Side-chain swaps in a minibinder against a bacterial DUF1284 protein

The target was a bacterial DUF1284 domain-containing protein, or possibly one domain of it. The site was a mostly helical surface with a few loop residues, combining nonpolar side chains with threonines and several lysines.

Target sequence: MSYINLRPHHFLCIPGYKGYGYSKKFEVNMEKVIKSLTQGVNVKITLGNDDICEHCLSPNSSLCSQAYTEKLDSTVMGILGLKEGEVVDFQEKIDVLKKIMTPLAHQKICKQCVWMKKGLCADTFKK

Starting binder: SDTEYEVEGLMDLAEDLFERGEWKYLERVLSLLEEMAEVEEDEELKDEIMFFAMEMREKAAQQ

Here is the predicted structure of the unmutated complex.
């Protein structure tokens, strides 16, 4: 039995993913993760580097501020009631986010994210 | 700061959840805001958060 290890804040990012990322290797990995999630592979809630972080530009890069992303993780954990190590259904949690999250709140919560600043996430939670 | 933006986003979300009657998620968002206030060094921001959460809970209790 296998799981996708996923940081909580990636629940905000994956629904809006449009094929753009840090590198071709990142994009290939992201598509592989999304395929697994679509096939019903469960998520194990992970703090720290997860299966998406595996192909970031640099795991120690200043572009991936650890303090900021840890704060986002805590926020999403609070909103969704997640606990580290918990095994959850990805789509169930996404359905909750699509019900409760608003574009304005999403934009403000992720305001310092490189991808939000580039406007790539704006459509994620539009109705 | 990063914290101020996030607080603003969560306050906007709390107001929207209140208007929609999503009481379970409103309580989660308010509790999250209070946790952020507990570790916040900016006293003005801390006070703003705690007052907001108090008012929102009072309004929700009247529903």
């Amino acid at each position: 039995m296998s799981y996708i290890n996923l940081r909580p804040h990636h629940f905000l990012c994956i629904p809006g993913y449009k094929g753009y990322g840090y590198s071709k290797k990142f994009e290939v990995n992201m598509e592989k993760v999304i395929k697994s999630l679509t096939q019903g592979v469960n998520v194990k809630i992970t703090l720290g580097n997860d299966d998406i972080c595996e192909h970031c530009l640099s795991p120690n890069s200043s572009l991936c501020s650890q303090a900021y992303t840890e704060k986002l993780d805590s926020t999403v954990m609070g909103i969704l009631g997640l606990k580290e190590g918990e095994v959850v259904d990805f789509q169930e949690k996404i359905d909750v986010l699509k019900k409760i999250m608003t574009p304005l709140a999403h934009q403000k919560i992720c305001k310092q994210c490189v991808w939000m600043k580039k406007g790539l996430c704006a459509d994620t939670f539009k109705k | 700061s990063d914290t101020e933006y996030e607080v603003e986003g969560l306050m906007d979300l709390a107001e929207d959840l209140f208007e929609r009657g999503e009481w379970k998620y409103l309580e989660r968002v308010l509790s999250l805001l209070e946790e952020m206030a507990e570790v916040e060094e900016d006293e003005e921001l801390k006070d703003e958060i705690m007052f907001f959460a108090m008012e929102m809970r009072e309004k929700a209790a009247q529903q």

The binder had 63 residues and met the site with two helices. Every residue numbered 68 or above in what follows belongs to the target, and every lower number to the binder. All structures and effects came from computation rather than experiment. Each variant was built on the best design so far, called the parent, and compared with it.

The first variant was E6D, in the binder's first helix, where Glu6 lay against Lys71 and Thr75 and hydrogen-bonded to the latter. When this swap was introduced, predicted binding was greatly weakened. Asp6 only grazed the target, and Leu10 lost its contact with Ile109. Aspartate keeps the charge but is one carbon shorter, so reach was probably what mattered.

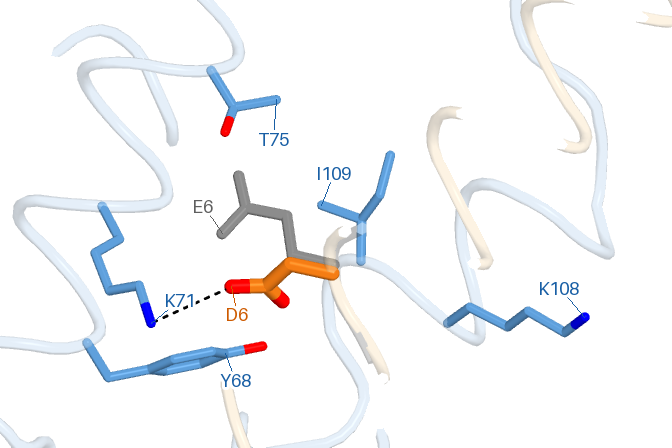
E6D with target Tyr68, Lys71, Thr75, Lys108 and Ile109, showing the old side chain in gray, the new one in orange and target residues in blue. Dashes in these pictures mark polar contacts in a single prediction; only those that persist from model to model count as bonds in the text.

D12E lengthened a first-helix acid that formed a salt bridge with Lys108. Computed affinity roughly matched the parent's, and the swap was not kept. Glu12 preserved the bridge and added contact with Leu104, while Glu8 also paired with Lys108. A flexible lysine can presumably accommodate an acid of either length.

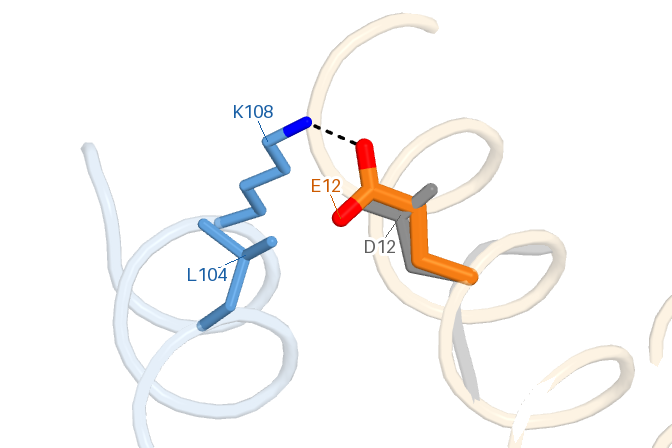
D12E beside target Leu104 and Lys108.

In D2S/D16E/E22K/L32N, the loop residues being replaced had little contact: Asp2 brushed Tyr68 and Gln112, and Glu22 brushed Lys99. Asp16 rested on Thr102, and Leu32, in the second helix, on Thr75. The predicted consequence for complex formation was a large loss. Ser2 settled against Tyr68 and Gln112, Glu16 stayed on Thr102, and Asn32 met Gly78 and bonded to the Thr75 backbone. Lys22 found no steady partner, and Arg20 lost a backbone bond to Ile100. Placing a positive charge near Lys99 or making position 32 polar could each have contributed.

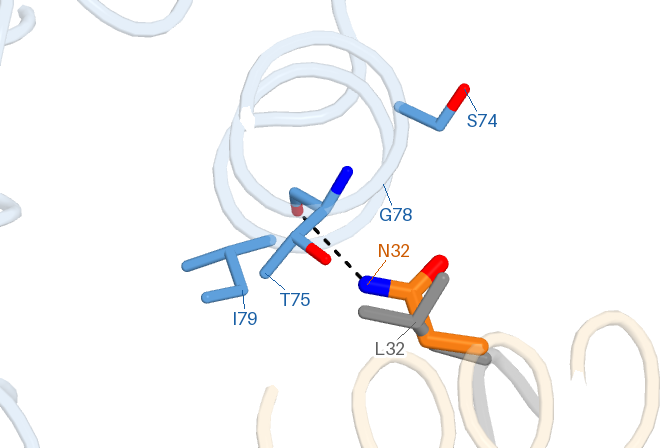
L32N with target Ser74, Thr75, Gly78 and Ile79.

L13F put an aromatic ring midway along the first helix, where leucine nestled against Met101 and Ala105. With this swap, modelled binding was weakened. Phe13 kept both partners and reached Ile79 and Ile100, but despite some gains elsewhere, Glu6 came off Thr75 and Asp16 off Thr102. The larger ring may have disturbed how the helix sat.

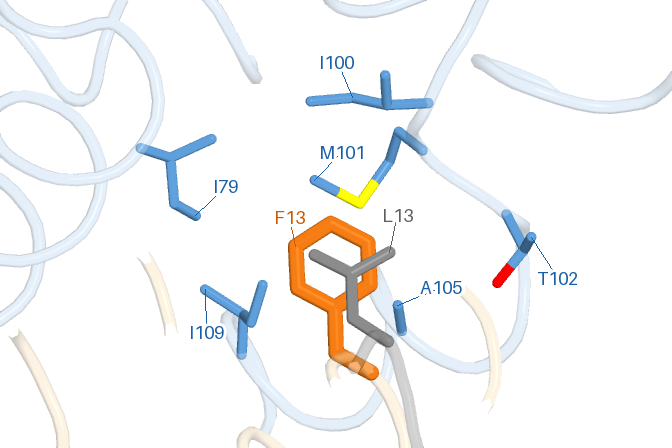
L13F among target Ile79, Ile100, Met101, Thr102, Ala105 and Ile109.

R28N shortened a second-helix arginine that hydrogen-bonded to the backbone of Ile79 and Leu80. Predicted affinity increased, and this variant became the parent. Asn28 kept the bond to Ile79 and also lay against that residue, while Leu10 gained contact with Ile79 and Leu32 with Gly78. A compact amide can still donate a hydrogen bond, and it probably let the helices settle closer.

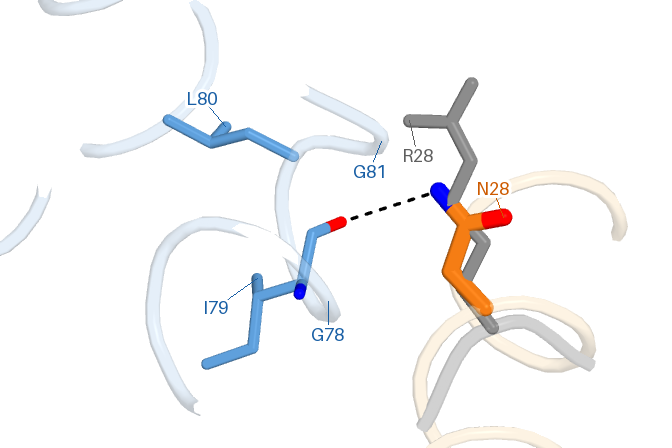
R28N beside target Gly78, Ile79, Leu80 and Gly81.

Y5D/E6Q/L10A/L17Y altered four first-helix positions. In the new parent, Tyr5 leaned on Lys111, Glu6 engaged Thr75 and formed a salt bridge with Lys71, Leu10 touched Ile79 and Ile109, and Leu17 covered Ile100. The computed result was a large loss, and the binder shifted on the target. Asp5 stayed by Lys111, Gln6 bonded to Thr75 and the Ile109 backbone, and Tyr17 to the Ile100 backbone, but Ala10 had no lasting contact. The new hydrogen bonds apparently could not replace the lost nonpolar packing and charge pairing.

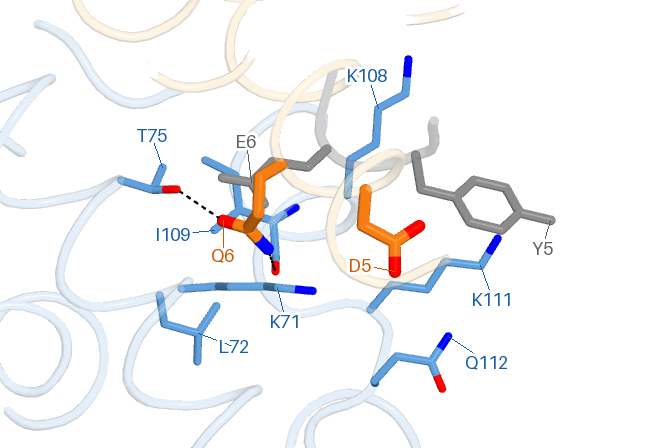
E6Q and Y5D with target Lys71, Leu72, Thr75, Lys108, Ile109, Lys111 and Gln112.

Y5W/L17W/R20Y/V29M replaced Tyr5 on Lys111, Leu17 on Ile100, Arg20 on the backbone of Lys99 and Ile100, and Val29, which just skimmed Ile79 from the second helix. When these swaps were introduced, predicted binding fell sharply. No reliable binding arrangement emerged, leaving no contacts to interpret. Crowding near Ile100 was one possibility.

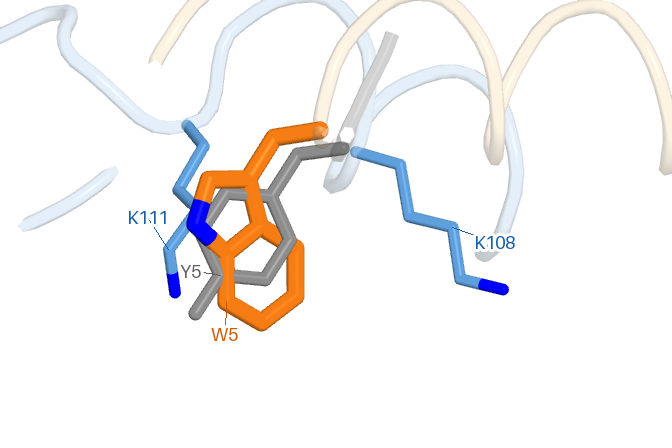
Y5W near target Lys108 and Lys111.

L10Y exchanged the leucine touching Ile79 and Ile109 for a larger, partly polar ring. Modelled affinity dropped far below the parent's. Tyr10 kept Ile109 and hydrogen-bonded to Thr75, but no longer packed against Ile79. Glu6 lost its hold on Thr75, and Thr3 its bond to Lys71. The tyrosine seemed to win its contact by displacing its neighbors.

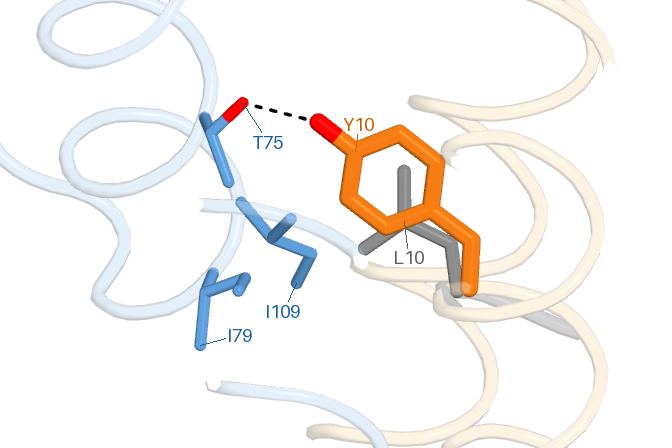
L10Y with target Thr75, Ile79 and Ile109.

V29F enlarged only the valine that lay at the edge of contact with Ile79. The expected effect on complex formation was a large loss, and the binder could not be placed with confidence. Light contact evidently did not mean spare room: the ring may have clashed with the target or upset the packing of the binder's own helices.

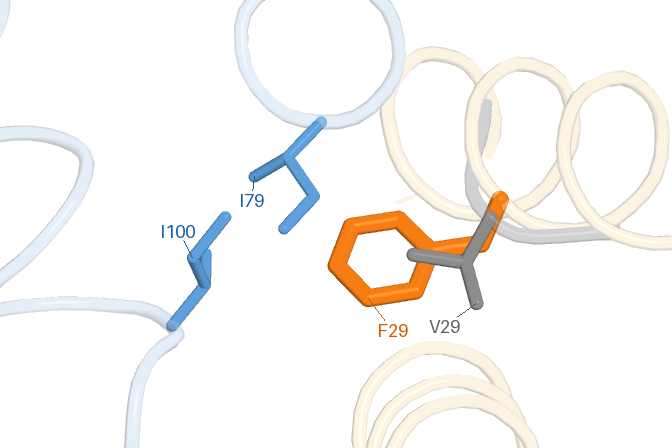
V29F near target Ile79 and Ile100.

L10V/L13Y/Y25W/N28Y touched both helices. Leu10 had contacted Ile79 and Ile109, Leu13 Met101 and Ala105, Tyr25 Val96 and Ile100, and Asn28 Ile79. With these swaps, computed binding was much weaker, and no dependable complex was found. Three larger side chains may have overfilled the interface, in keeping with L13F, though none could be blamed individually.

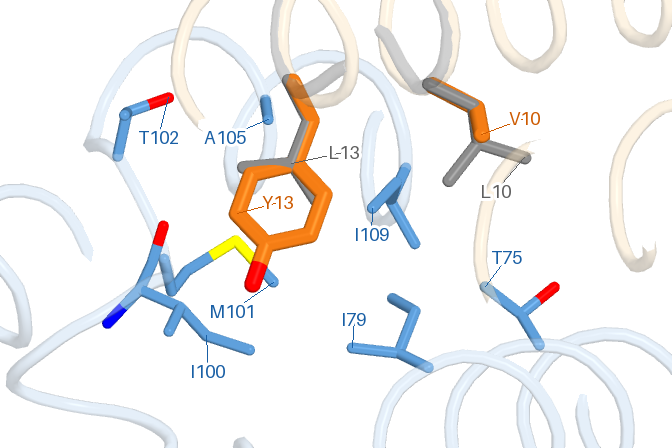
L13Y and L10V laid onto the parent's pose, with target Thr75, Ile79, Ile100, Met101, Thr102, Ala105 and Ile109.

Y5W/R20Y/Y25M/L32S changed Tyr5 by Lys111, the backbone-binding Arg20, Tyr25 over Val96 and Ile100, and Leu32 against Thr75 and Gly78. Predicted affinity decreased steeply, and the binder's position was again uncertain. This variant shared Y5W and R20Y with an earlier one, but giving up second-helix packing was an equally plausible cause.

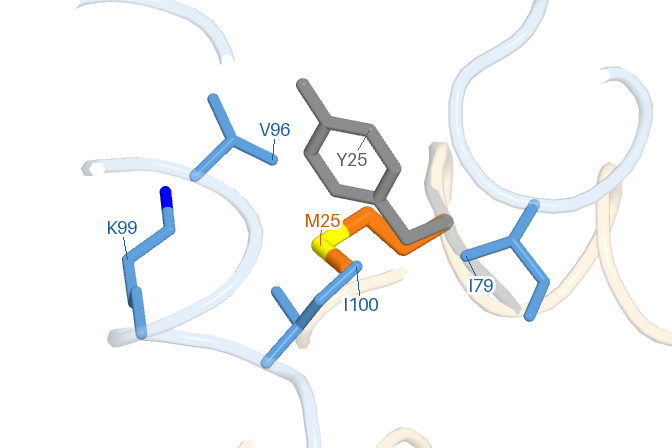
Y25M overlaid on the parent's pose, with target Ile79, Val96, Lys99 and Ile100.

In D2Q/E8D/R20D/Y25V, the outgoing Asp2 had hydrogen-bonded to Gln112, Glu8 had paired with Lys108, and Arg20 and Tyr25 had held the stretch from Val96 to Ile100. The modelled consequence was a large loss, with no trustworthy structure of the complex. Aspartate cannot donate arginine's hydrogen bonds, and valine covers far less surface than tyrosine, so that stretch may have been left poorly held.

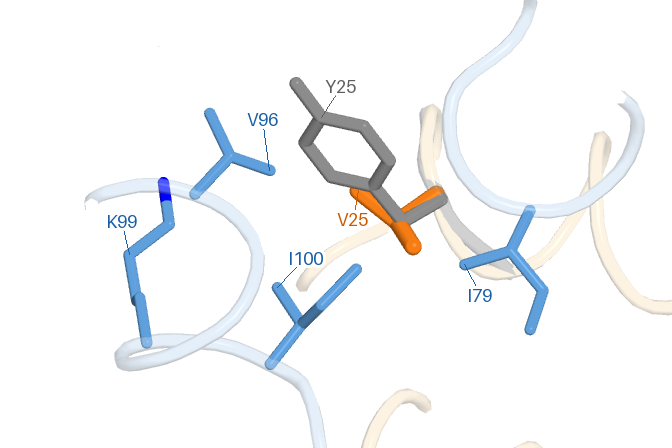
Y25V placed on the parent's pose, with target Ile79, Val96, Lys99 and Ile100.

T3Q/Y5P/D16N/L32V replaced Thr3, which bonded to Lys71, along with Tyr5 on Lys111, Asp16 on Thr102, and Leu32 on Thr75 and Gly78. When these swaps were introduced, predicted binding improved, and all four passed into the new parent. Each position kept its partners, and Gln3 now also lay along Lys71. Yet Glu6 let go of Thr75 and Leu10 of Ile79, so the contacts did not readily explain the gain, and no single swap could be credited.

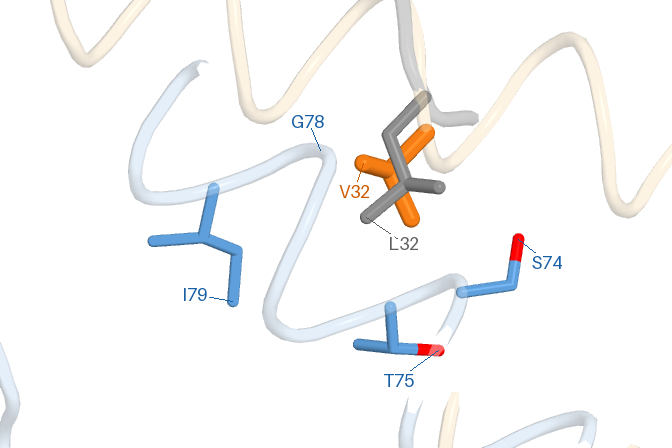
L32V with target Ser74, Thr75, Gly78 and Ile79.

D12E was then tried on this parent, in which Asp12 rested against Leu104. Computed affinity was about the same, and the parent was retained. Glu12 kept Leu104 and added a hydrogen bond to Thr102, while Leu10 picked up Thr75. As before, extra contacts brought no clear benefit, perhaps because water competes well for an exposed acid.

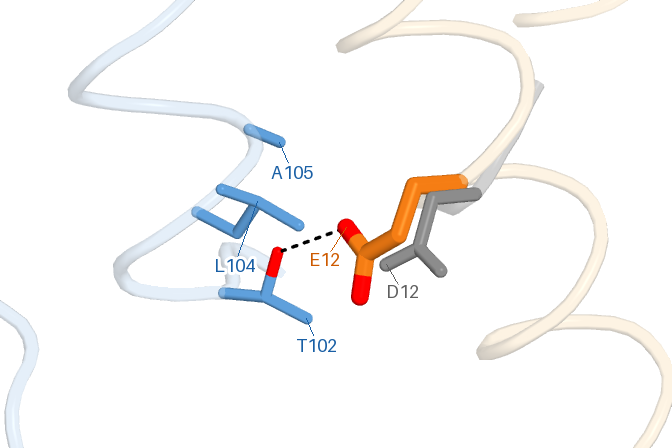
D12E beside target Thr102, Leu104 and Ala105.

Q3S/D12A/R20T/N28V replaced four polar residues: Gln3 bonded to Lys71, Asp12 touching Leu104, and Arg20 and Asn28 bonded to the backbone of Lys99 and Ile79, respectively. The predicted effect on the complex was a large loss. Ser3 and Ala12 hardly reached their partners, Thr20 had none consistently, and Val28 touched Ile79 without a hydrogen bond. Although other packing rearranged too, losing polar anchors across the interface was the likeliest cause.

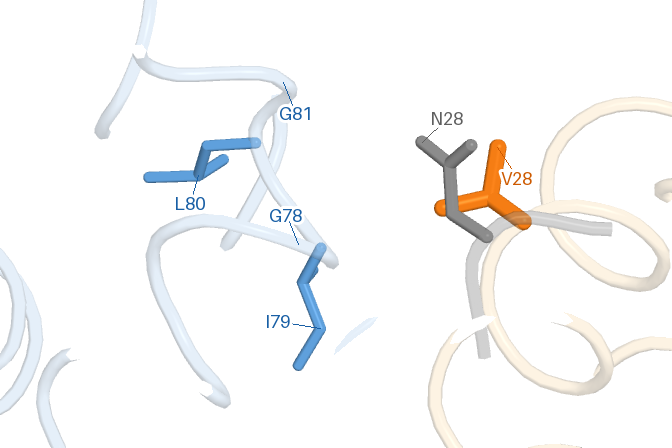
N28V beside target Gly78, Ile79, Leu80 and Gly81.

E6Q/D12H/L17I/Y25P altered Glu6 on Ile109, Asp12 on Leu104, Leu17 on Ile100, and Tyr25 on Val96 and Ile100. With these swaps, modelled binding was greatly weakened. Gln6 and Ile17 kept their partners, and His12 bonded to Thr102 and added Ala105, but Pro25 lost Val96. Removing the ring, straining the second helix with proline, or neutralizing two acids near a lysine-rich surface might have outweighed the gains.

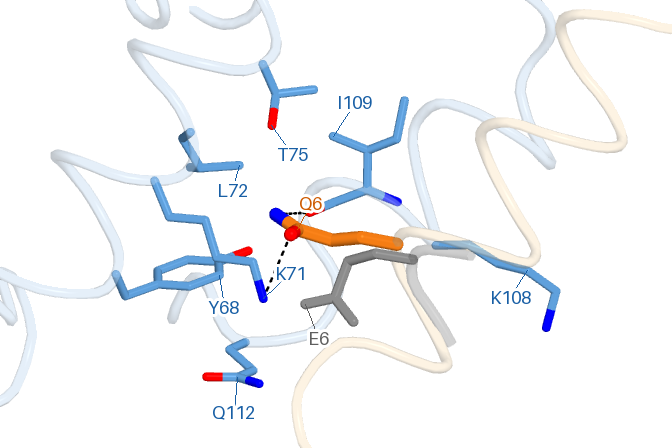
E6Q with target Tyr68, Lys71, Leu72, Thr75, Lys108, Ile109 and Gln112.

The best design overall therefore carried T3Q/Y5P/D16N/R28N/L32V. Its interface was modelled with confidence, and its predicted binding was far better than that of the starting binder.

Final binder: SDQEPEVEGLMDLAENLFERGEWKYLENVLSVLEEMAEVEEDEELKDEIMFFAMEMREKAAQQ

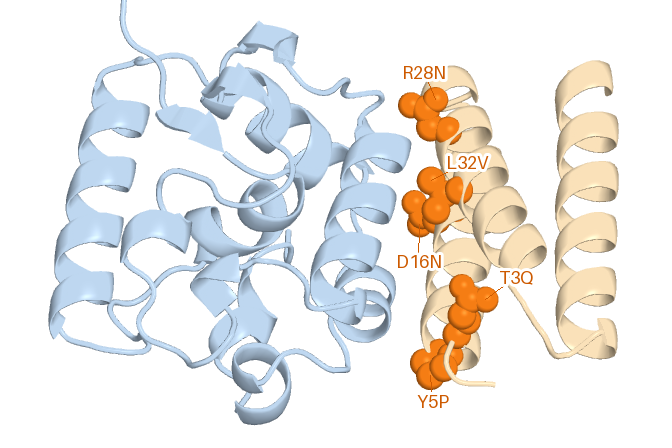
The whole final complex, with the target in pale blue, the binder in pale orange and the side chains that differ from the start as orange spheres.

For this target, the predictions favored a nonpolar center of modest size: Leu10 against Ile109, Leu13 against Met101 and Ala105, and Leu17 with Tyr25 over Ile100, the tyrosine also covering Val96. Valine at 32 sufficed against Thr75 and Gly78. Around that center they favored hydrogen-bond donors for the target's backbone, namely a short Asn28 at Ile79 and a long Arg20 at Lys99. The lysines at the edge were met by Gln3 at Lys71, Glu8 at Lys108 and Glu22 at Lys99. Position 6 preferred glutamate to aspartate, whereas position 12 accepted either.

The clearest things to avoid were aromatic rings at 10, 13 and 29 and a shorter acid at 6. Every variant that replaced Arg20 or Tyr25 also did much worse in the predictions, though always alongside other swaps. Throughout, the predictions favored side chains that fitted without dislodging their neighbors over those that merely added contacts.